The target was an FHA domain-containing protein from Acidimicrobiales.

Target sequence: MPATYSVVVDRSVDLDEVELDDLGVEQRLSSSHALVRTELTQSELYHDIKWRLPDGTSLFVGRLADTPKMKGQRPGSVAWSRRHVTAQDQE

Starting nanobody, numbered sequentially along the chain: QVQLVESGGGLVQPGGSLRLSCAASGSDFTLFAAGWYRQAPGEQRESVASMTATGKALYADSVKGRFTISRDNAKNTVALQMNSLKPEDTAVYYCHANVIIGGRFQEYWGQGTQVTVSS

This is the structural model for those sequences.
Amino acid sequence: MPATYSVVVDRSVDLDEVELDDLGVEQRLSSSHALVRTELTQSELYHDIKWRLPDGTSLFVGRLADTPKMKGQRPGSVAWSRRHVTAQDQE
Amino acid sequence: QVQLVESGGGLVQPGGSLRLSCAASGSDFTLFAAGWYRQAPGEQRESVASMTATGKALYADSVKGRFTISRDNAKNTVALQMNSLKPEDTAVYYCHANVIIGGRFQEYWGQGTQVTVSS
Repeated sequence: MPATYSVVVDRSVDLDEVELDDLGVEQRLSSSHALVRTELTQSELYHDIKWRLPDGTSLFVGRLADTPKMKGQRPGSVAWSRRHVTAQDQE
Repeated sequence: QVQLVESGGGLVQPGGSLRLSCAASGSDFTLFAAGWYRQAPGEQRESVASMTATGKALYADSVKGRFTISRDNAKNTVALQMNSLKPEDTAVYYCHANVIIGGRFQEYWGQGTQVTVSS
């Protein structure tokens, strides 16, 4: 079952330089924060993204339980989250 | 337990080519991701190329267009084709892998293979 995850890295790392599109669909919220909808498990997603990052980069991956509230994120982020984070998708 | 064994290193002239291979062996493991690091004397170890679990190839800027990583899941091997080699590529090359054993992720390193690019 696919799920949507919040992915956050150290602000010193530009996540825009990291390709994520092969993991599923994704939305960049900022240069250090993306949402990723994937068929991978949380552990698989964490370890796959860790592999893509410079050694020692702080990495957070957490599953979204519900559509997040947000302000000041990149254009389209609210619409994207409504399409890809719902109670149905958290099954 | 998993072991990573590198092969294919050696001495080559500038502009030449080498193919490195890394064989992962052991019982009851899944090769999740793998890649190549290198370390020259007095330098920090650096990532050269990696292959993600989804098959995505990633390269350091210094090797893009010259090196190609590939993976054979049936043989649990990862290869690095190195073309247009430069003296700056001289280093010990290490295979690095993330594997799944008993539902847990574990990382392993090979012992390294020397690559020397010299006239």

All structures and outcomes here are computational predictions, untested by experiment.

## Candidate 1: position 105

The starting nanobody, the first template, received leucine in place of Phe105, a CDR3 residue that rested against the target's Ser43, Glu44 and His47. This sequence was predicted to bind far more loosely. No reliable pose emerged, suggesting that leucine could not replace the ring's broad surface.

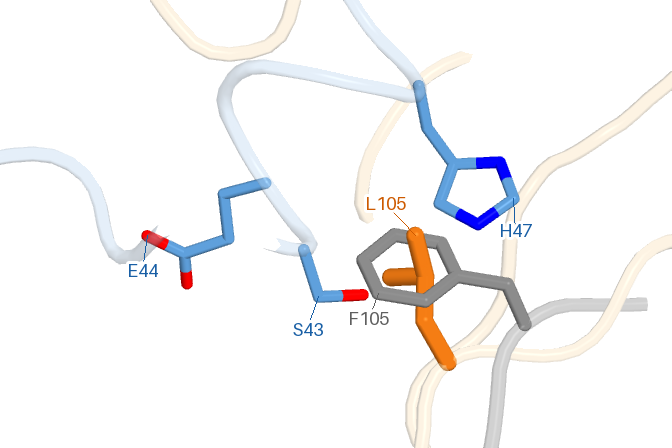
Leucine in place of Phe105 near target Ser43, Glu44 and His47, with the old side chain gray, the new one orange and target residues blue. These views use one predicted model apiece and draw its polar contacts as dashes; the text counts only contacts that most of the models share.

## Candidate 2: position 32

Next came leucine in place of CDR1's Phe32, which lay against the target's Glu44, His47 and Asp48. The result was a large loss in predicted binding. The complex could not be modelled confidently, perhaps because this helical patch also needed a flat ring.

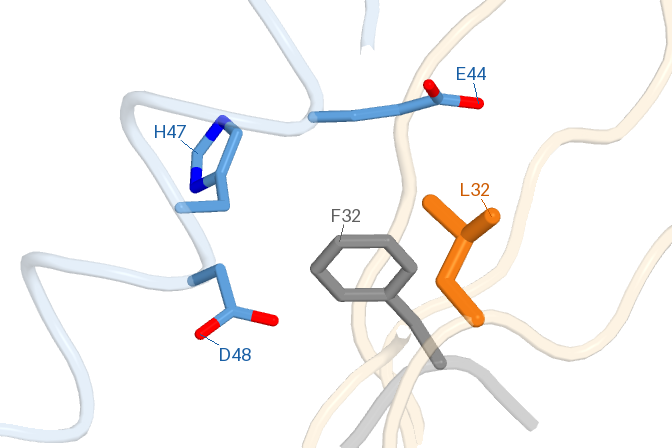
Leucine in place of Phe32, with target Glu44, His47 and Asp48.

## Candidate 3: position 50

This candidate had isoleucine in place of CDR2's Ser50, which grazed the target's Trp51. Here the change kept predicted binding about steady, and it was not retained. Isoleucine packed against Trp51 and Arg52, but the binder's Tyr37 lost its hydrogen bond to target Asp55, possibly offsetting the gain.

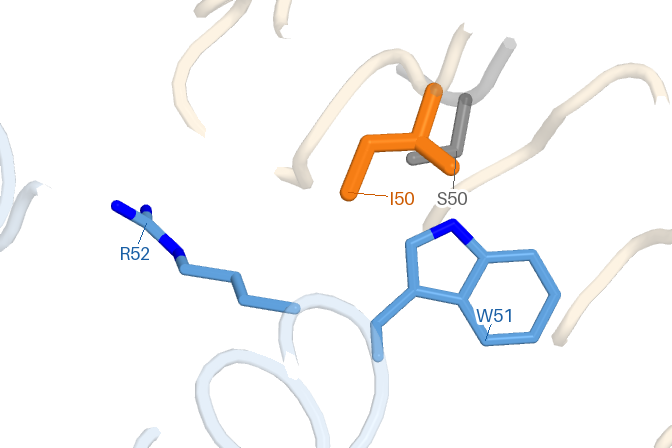
Isoleucine in place of Ser50, with target Trp51 and Arg52.

## Candidate 4: position 53

Valine went in place of CDR2's Ala53, whose backbone hydrogen-bonded to the target's Asp48. The resulting sequence was predicted to bind more loosely. Valine only brushed target Leu40 and Asp48, and the bond disappeared. Its branched side chain probably kept the backbone from approaching closely.

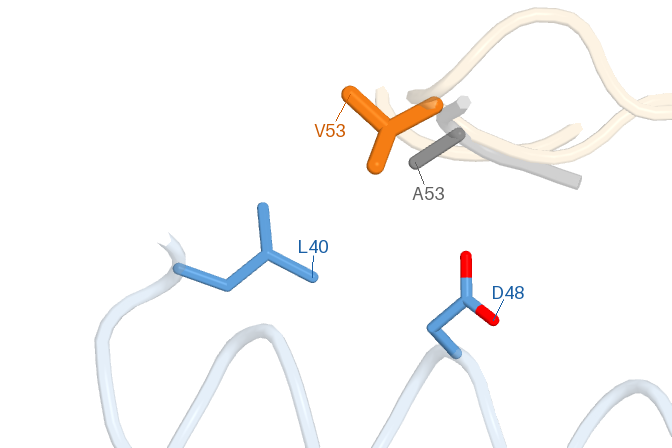
Valine in place of Ala53, with target Leu40 and Asp48.

## Candidate 5: position 54

The change was phenylalanine in place of CDR2's Thr54, which hydrogen-bonded to the target's Asp22 and Arg52. Predicted binding showed a loss relative to the template. The ring reached target Leu40, but that contact apparently could not repay the loss of threonine's bonds and the binder's Ala53 backbone bond.

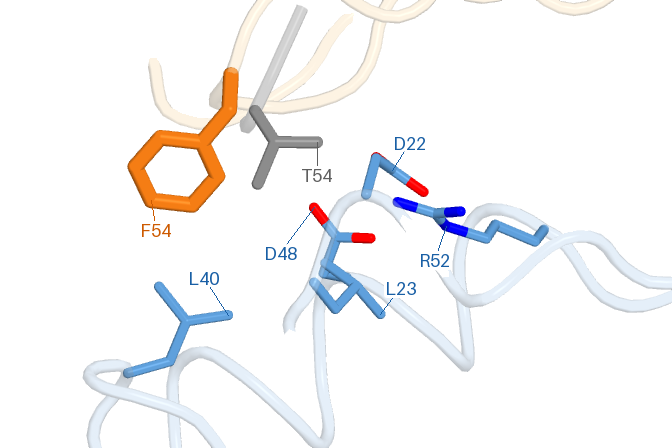
Phenylalanine in place of Thr54, with target Asp22, Leu23, Leu40, Asp48 and Arg52.

## Candidate 6: position 32

Isoleucine went in place of Phe32, the ring against target Glu44, His47 and Asp48. This sharply lowered predicted binding. As with leucine, no dependable pose was found, suggesting that hydrophobicity alone was insufficient.

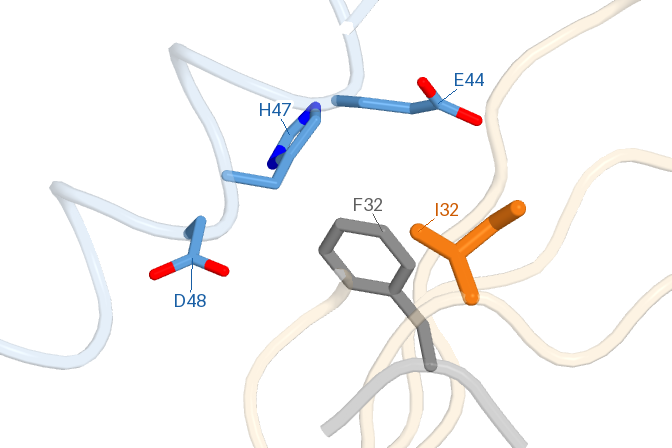
Isoleucine in place of Phe32, with target Glu44, His47 and Asp48.

## Candidate 7: position 53

This candidate carried glycine in place of Ala53, the backbone partner of target Asp48. It was predicted to bind more tightly and became the template. The backbone bond survived, while the binder's Thr52 gained a hydrogen bond to Asp48, Thr54 reached target Leu23 and Ser50 settled against target Trp51. Although the binder's Ala34 lost its backbone bond to Trp51, removing the methyl group probably let CDR2 sit closer.

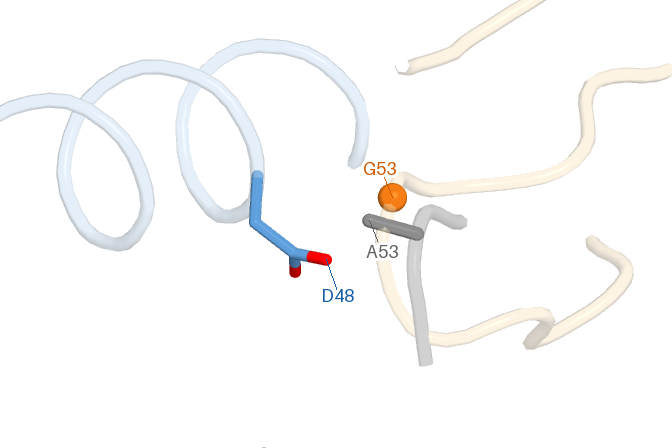
Glycine in place of Ala53, with target Asp48.

## Candidate 8: position 52

Alanine went in place of CDR2's Thr52, which hydrogen-bonded to target Asp48 and leaned on Arg52. Predicted binding was roughly on a par with the template, which stayed. Alanine made only faint contact, and the binder's Tyr37 left target Asp55. New links from the binder may have compensated: a Ser50 hydrogen bond to Trp51 and a Lys56 salt bridge to Asp21.

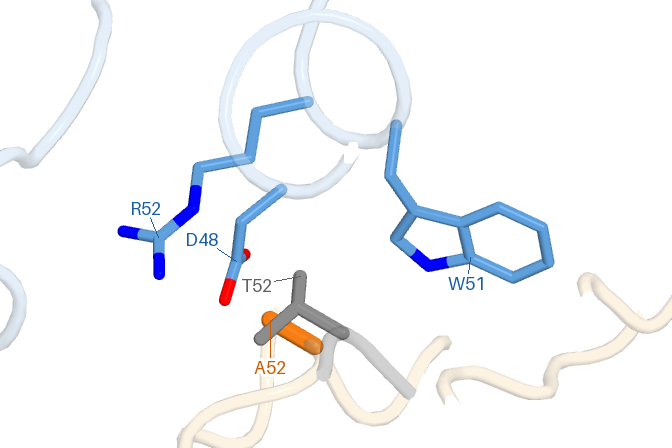
Alanine in place of Thr52, with target Asp48, Trp51 and Arg52.

## Candidate 9: position 32

The change was tyrosine in place of Phe32, which covered target Glu44, His47 and Asp48. Here predicted binding fell. Tyrosine hydrogen-bonded to Asp48 but no longer packed against His47, and the binder's Thr52 lost its own Asp48 bond. Keeping a ring seemed to limit the damage, though the hydroxyl probably shifted its fit.

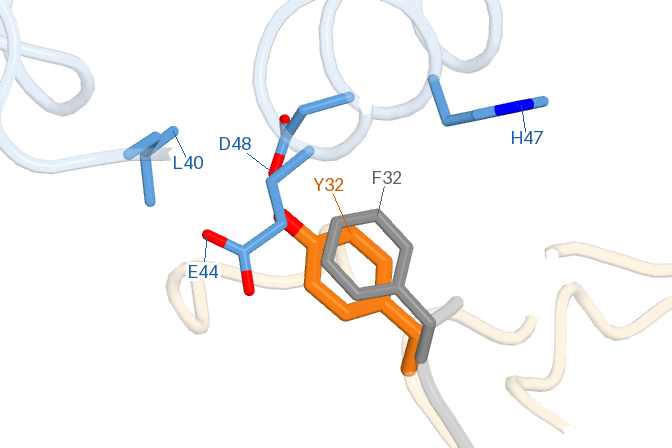
Tyrosine in place of Phe32, with target Leu40, Glu44, His47 and Asp48.

## Candidate 10: position 50

Tyrosine went in place of Ser50, which now rested on target Trp51. This sequence was predicted to bind much more loosely. Tyrosine also contacted Trp51, but the binder's Ala33 lost that contact and Tyr37 moved from target Asp55 to Trp51. A space that accepted isoleucine was probably too cramped for a ring.

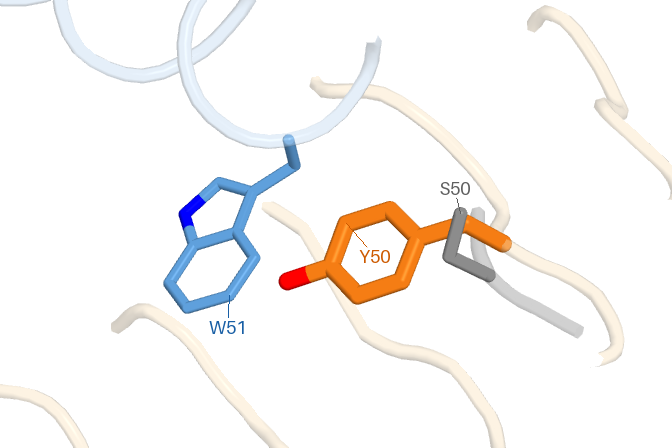
Tyrosine in place of Ser50, with target Trp51.

## Candidate 11: position 52

This candidate had aspartate in place of Thr52, the neighbour of target Asp48 and Arg52. The result was a large predicted loss in binding, with no trustworthy pose. Since alanine had been tolerated, the likely cause was a negative charge beside Asp48.

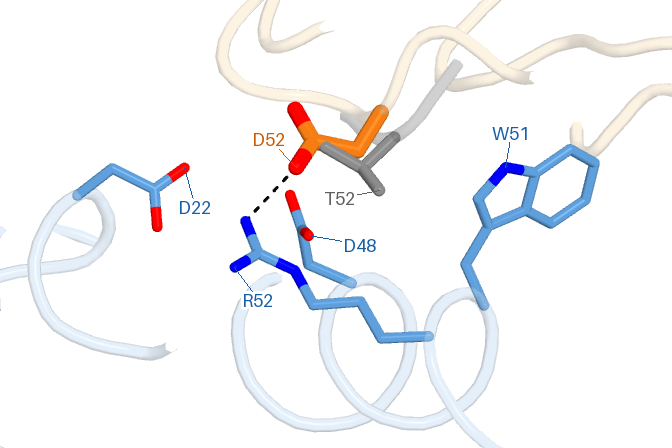
Aspartate in place of Thr52, with target Asp22, Asp48, Trp51 and Arg52.

## Candidate 12: position 56

Leucine went in place of CDR2's Lys56, which touched target Glu19, Asp22 and Arg52 and formed a salt bridge with Glu19. The change raised predicted binding and joined Gly53 in the template. Leucine packed against Glu19 and Arg52 without gaining any partner, so the contacts did not explain the improvement. Removing a positive charge near Arg52 may have helped.

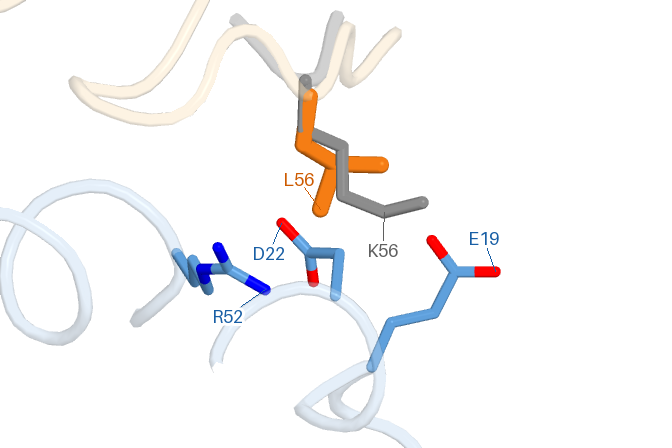
Leucine in place of Lys56, with target Glu19, Asp22 and Arg52.

## Candidate 13: position 32

Alanine went in place of Phe32, which packed against target Glu44, His47 and Asp48. This sequence was predicted to bind far more loosely, and its placement was uncertain. A methyl group presumably left most of the patch uncovered.

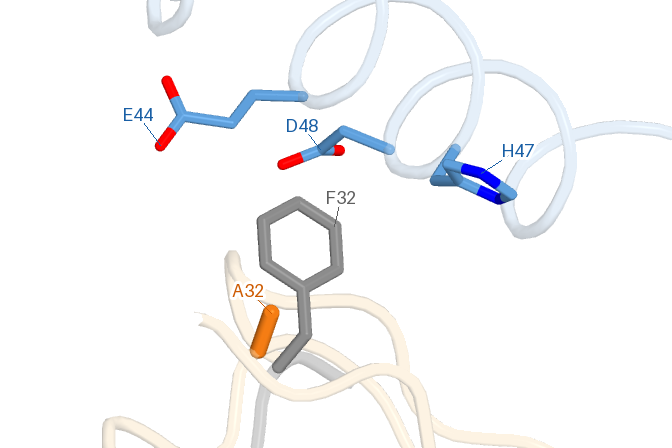
Alanine in place of Phe32, with target Glu44, His47 and Asp48.

## Candidate 14: position 105

The change was glycine in place of Phe105, the ring against target Ser43, Glu44 and His47. Predicted binding dropped far below the template's, without a convincing pose. Together with the leucine variant, this pointed to the ring as an anchor.

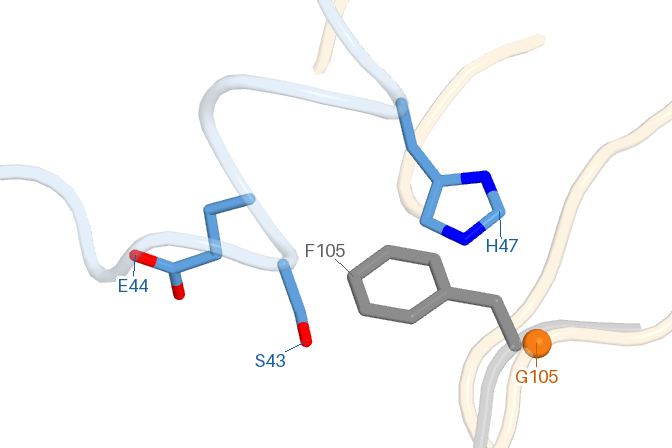
Glycine in place of Phe105, overlaid on the template's pose, with target Ser43, Glu44 and His47.

## Candidate 15: position 35

Valine went in place of CDR1's Gly35, which lightly touched target Trp51. Here the change greatly lowered predicted binding. Valine packed against Trp51, but the binder's Ser50 lost that contact and Thr54 lost a hydrogen bond to target Asp48. The added bulk probably took up room the tryptophan needed.

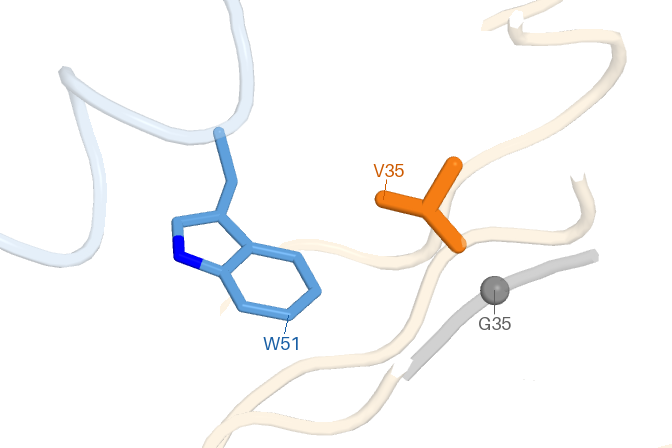
Valine in place of Gly35, with target Trp51.

## Candidate 16: position 98

This candidate had glutamate in place of CDR3's Asn98, which hydrogen-bonded to target His47 and lay against Trp51. It was predicted to bind more tightly, and the change was kept. Glutamate packed against and hydrogen-bonded to both residues, and added a salt bridge to target Lys50. Its greater reach and negative charge probably suited this site.

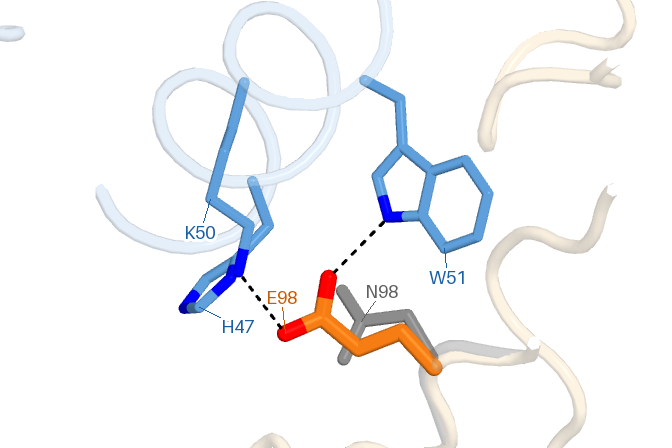
Glutamate in place of Asn98, with target His47, Lys50 and Trp51.

## The resulting design

The best design combined Gly53, Leu56 and Glu98. It had a confidently modelled interface and was predicted to bind far better than the starting nanobody.

Final sequence: QVQLVESGGGLVQPGGSLRLSCAASGSDFTLFAAGWYRQAPGEQRESVASMTGTGLALYADSVKGRFTISRDNAKNTVALQMNSLKPEDTAVYYCHAEVIIGGRFQEYWGQGTQVTVSS

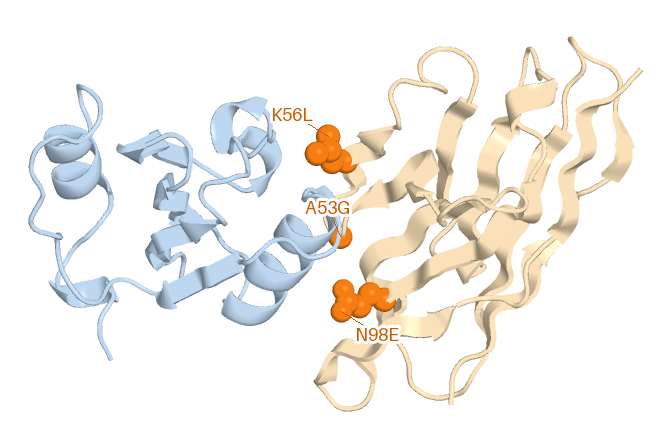
The final complex, with the target pale blue, the binder pale orange and the changed side chains as orange spheres.

## What this target wants

The predictions favored phenylalanine at binder positions 32 and 105, covering the target's helical surface from Ser43 to Asp48. Target Trp51 was surrounded by the binder's Ala33, Ser50, His96 and Glu98, with glycine at 35 apparently leaving it room. Glu98 and Glu107 supplied negative charge for target Lys50.

In CDR2, the models favored glycine at 53 for a backbone bond to target Asp48, threonine at 54 for hydrogen bonds to Asp22 and Arg52, and leucine at 56, which joined Leu58 against Arg52. Position 52 accepted either of two small, neutral residues, threonine or alanine.

The predictions argued against replacing either phenylalanine, putting valine at 35 or 53, adding a ring at 50 or 54, and placing a negative charge at 52.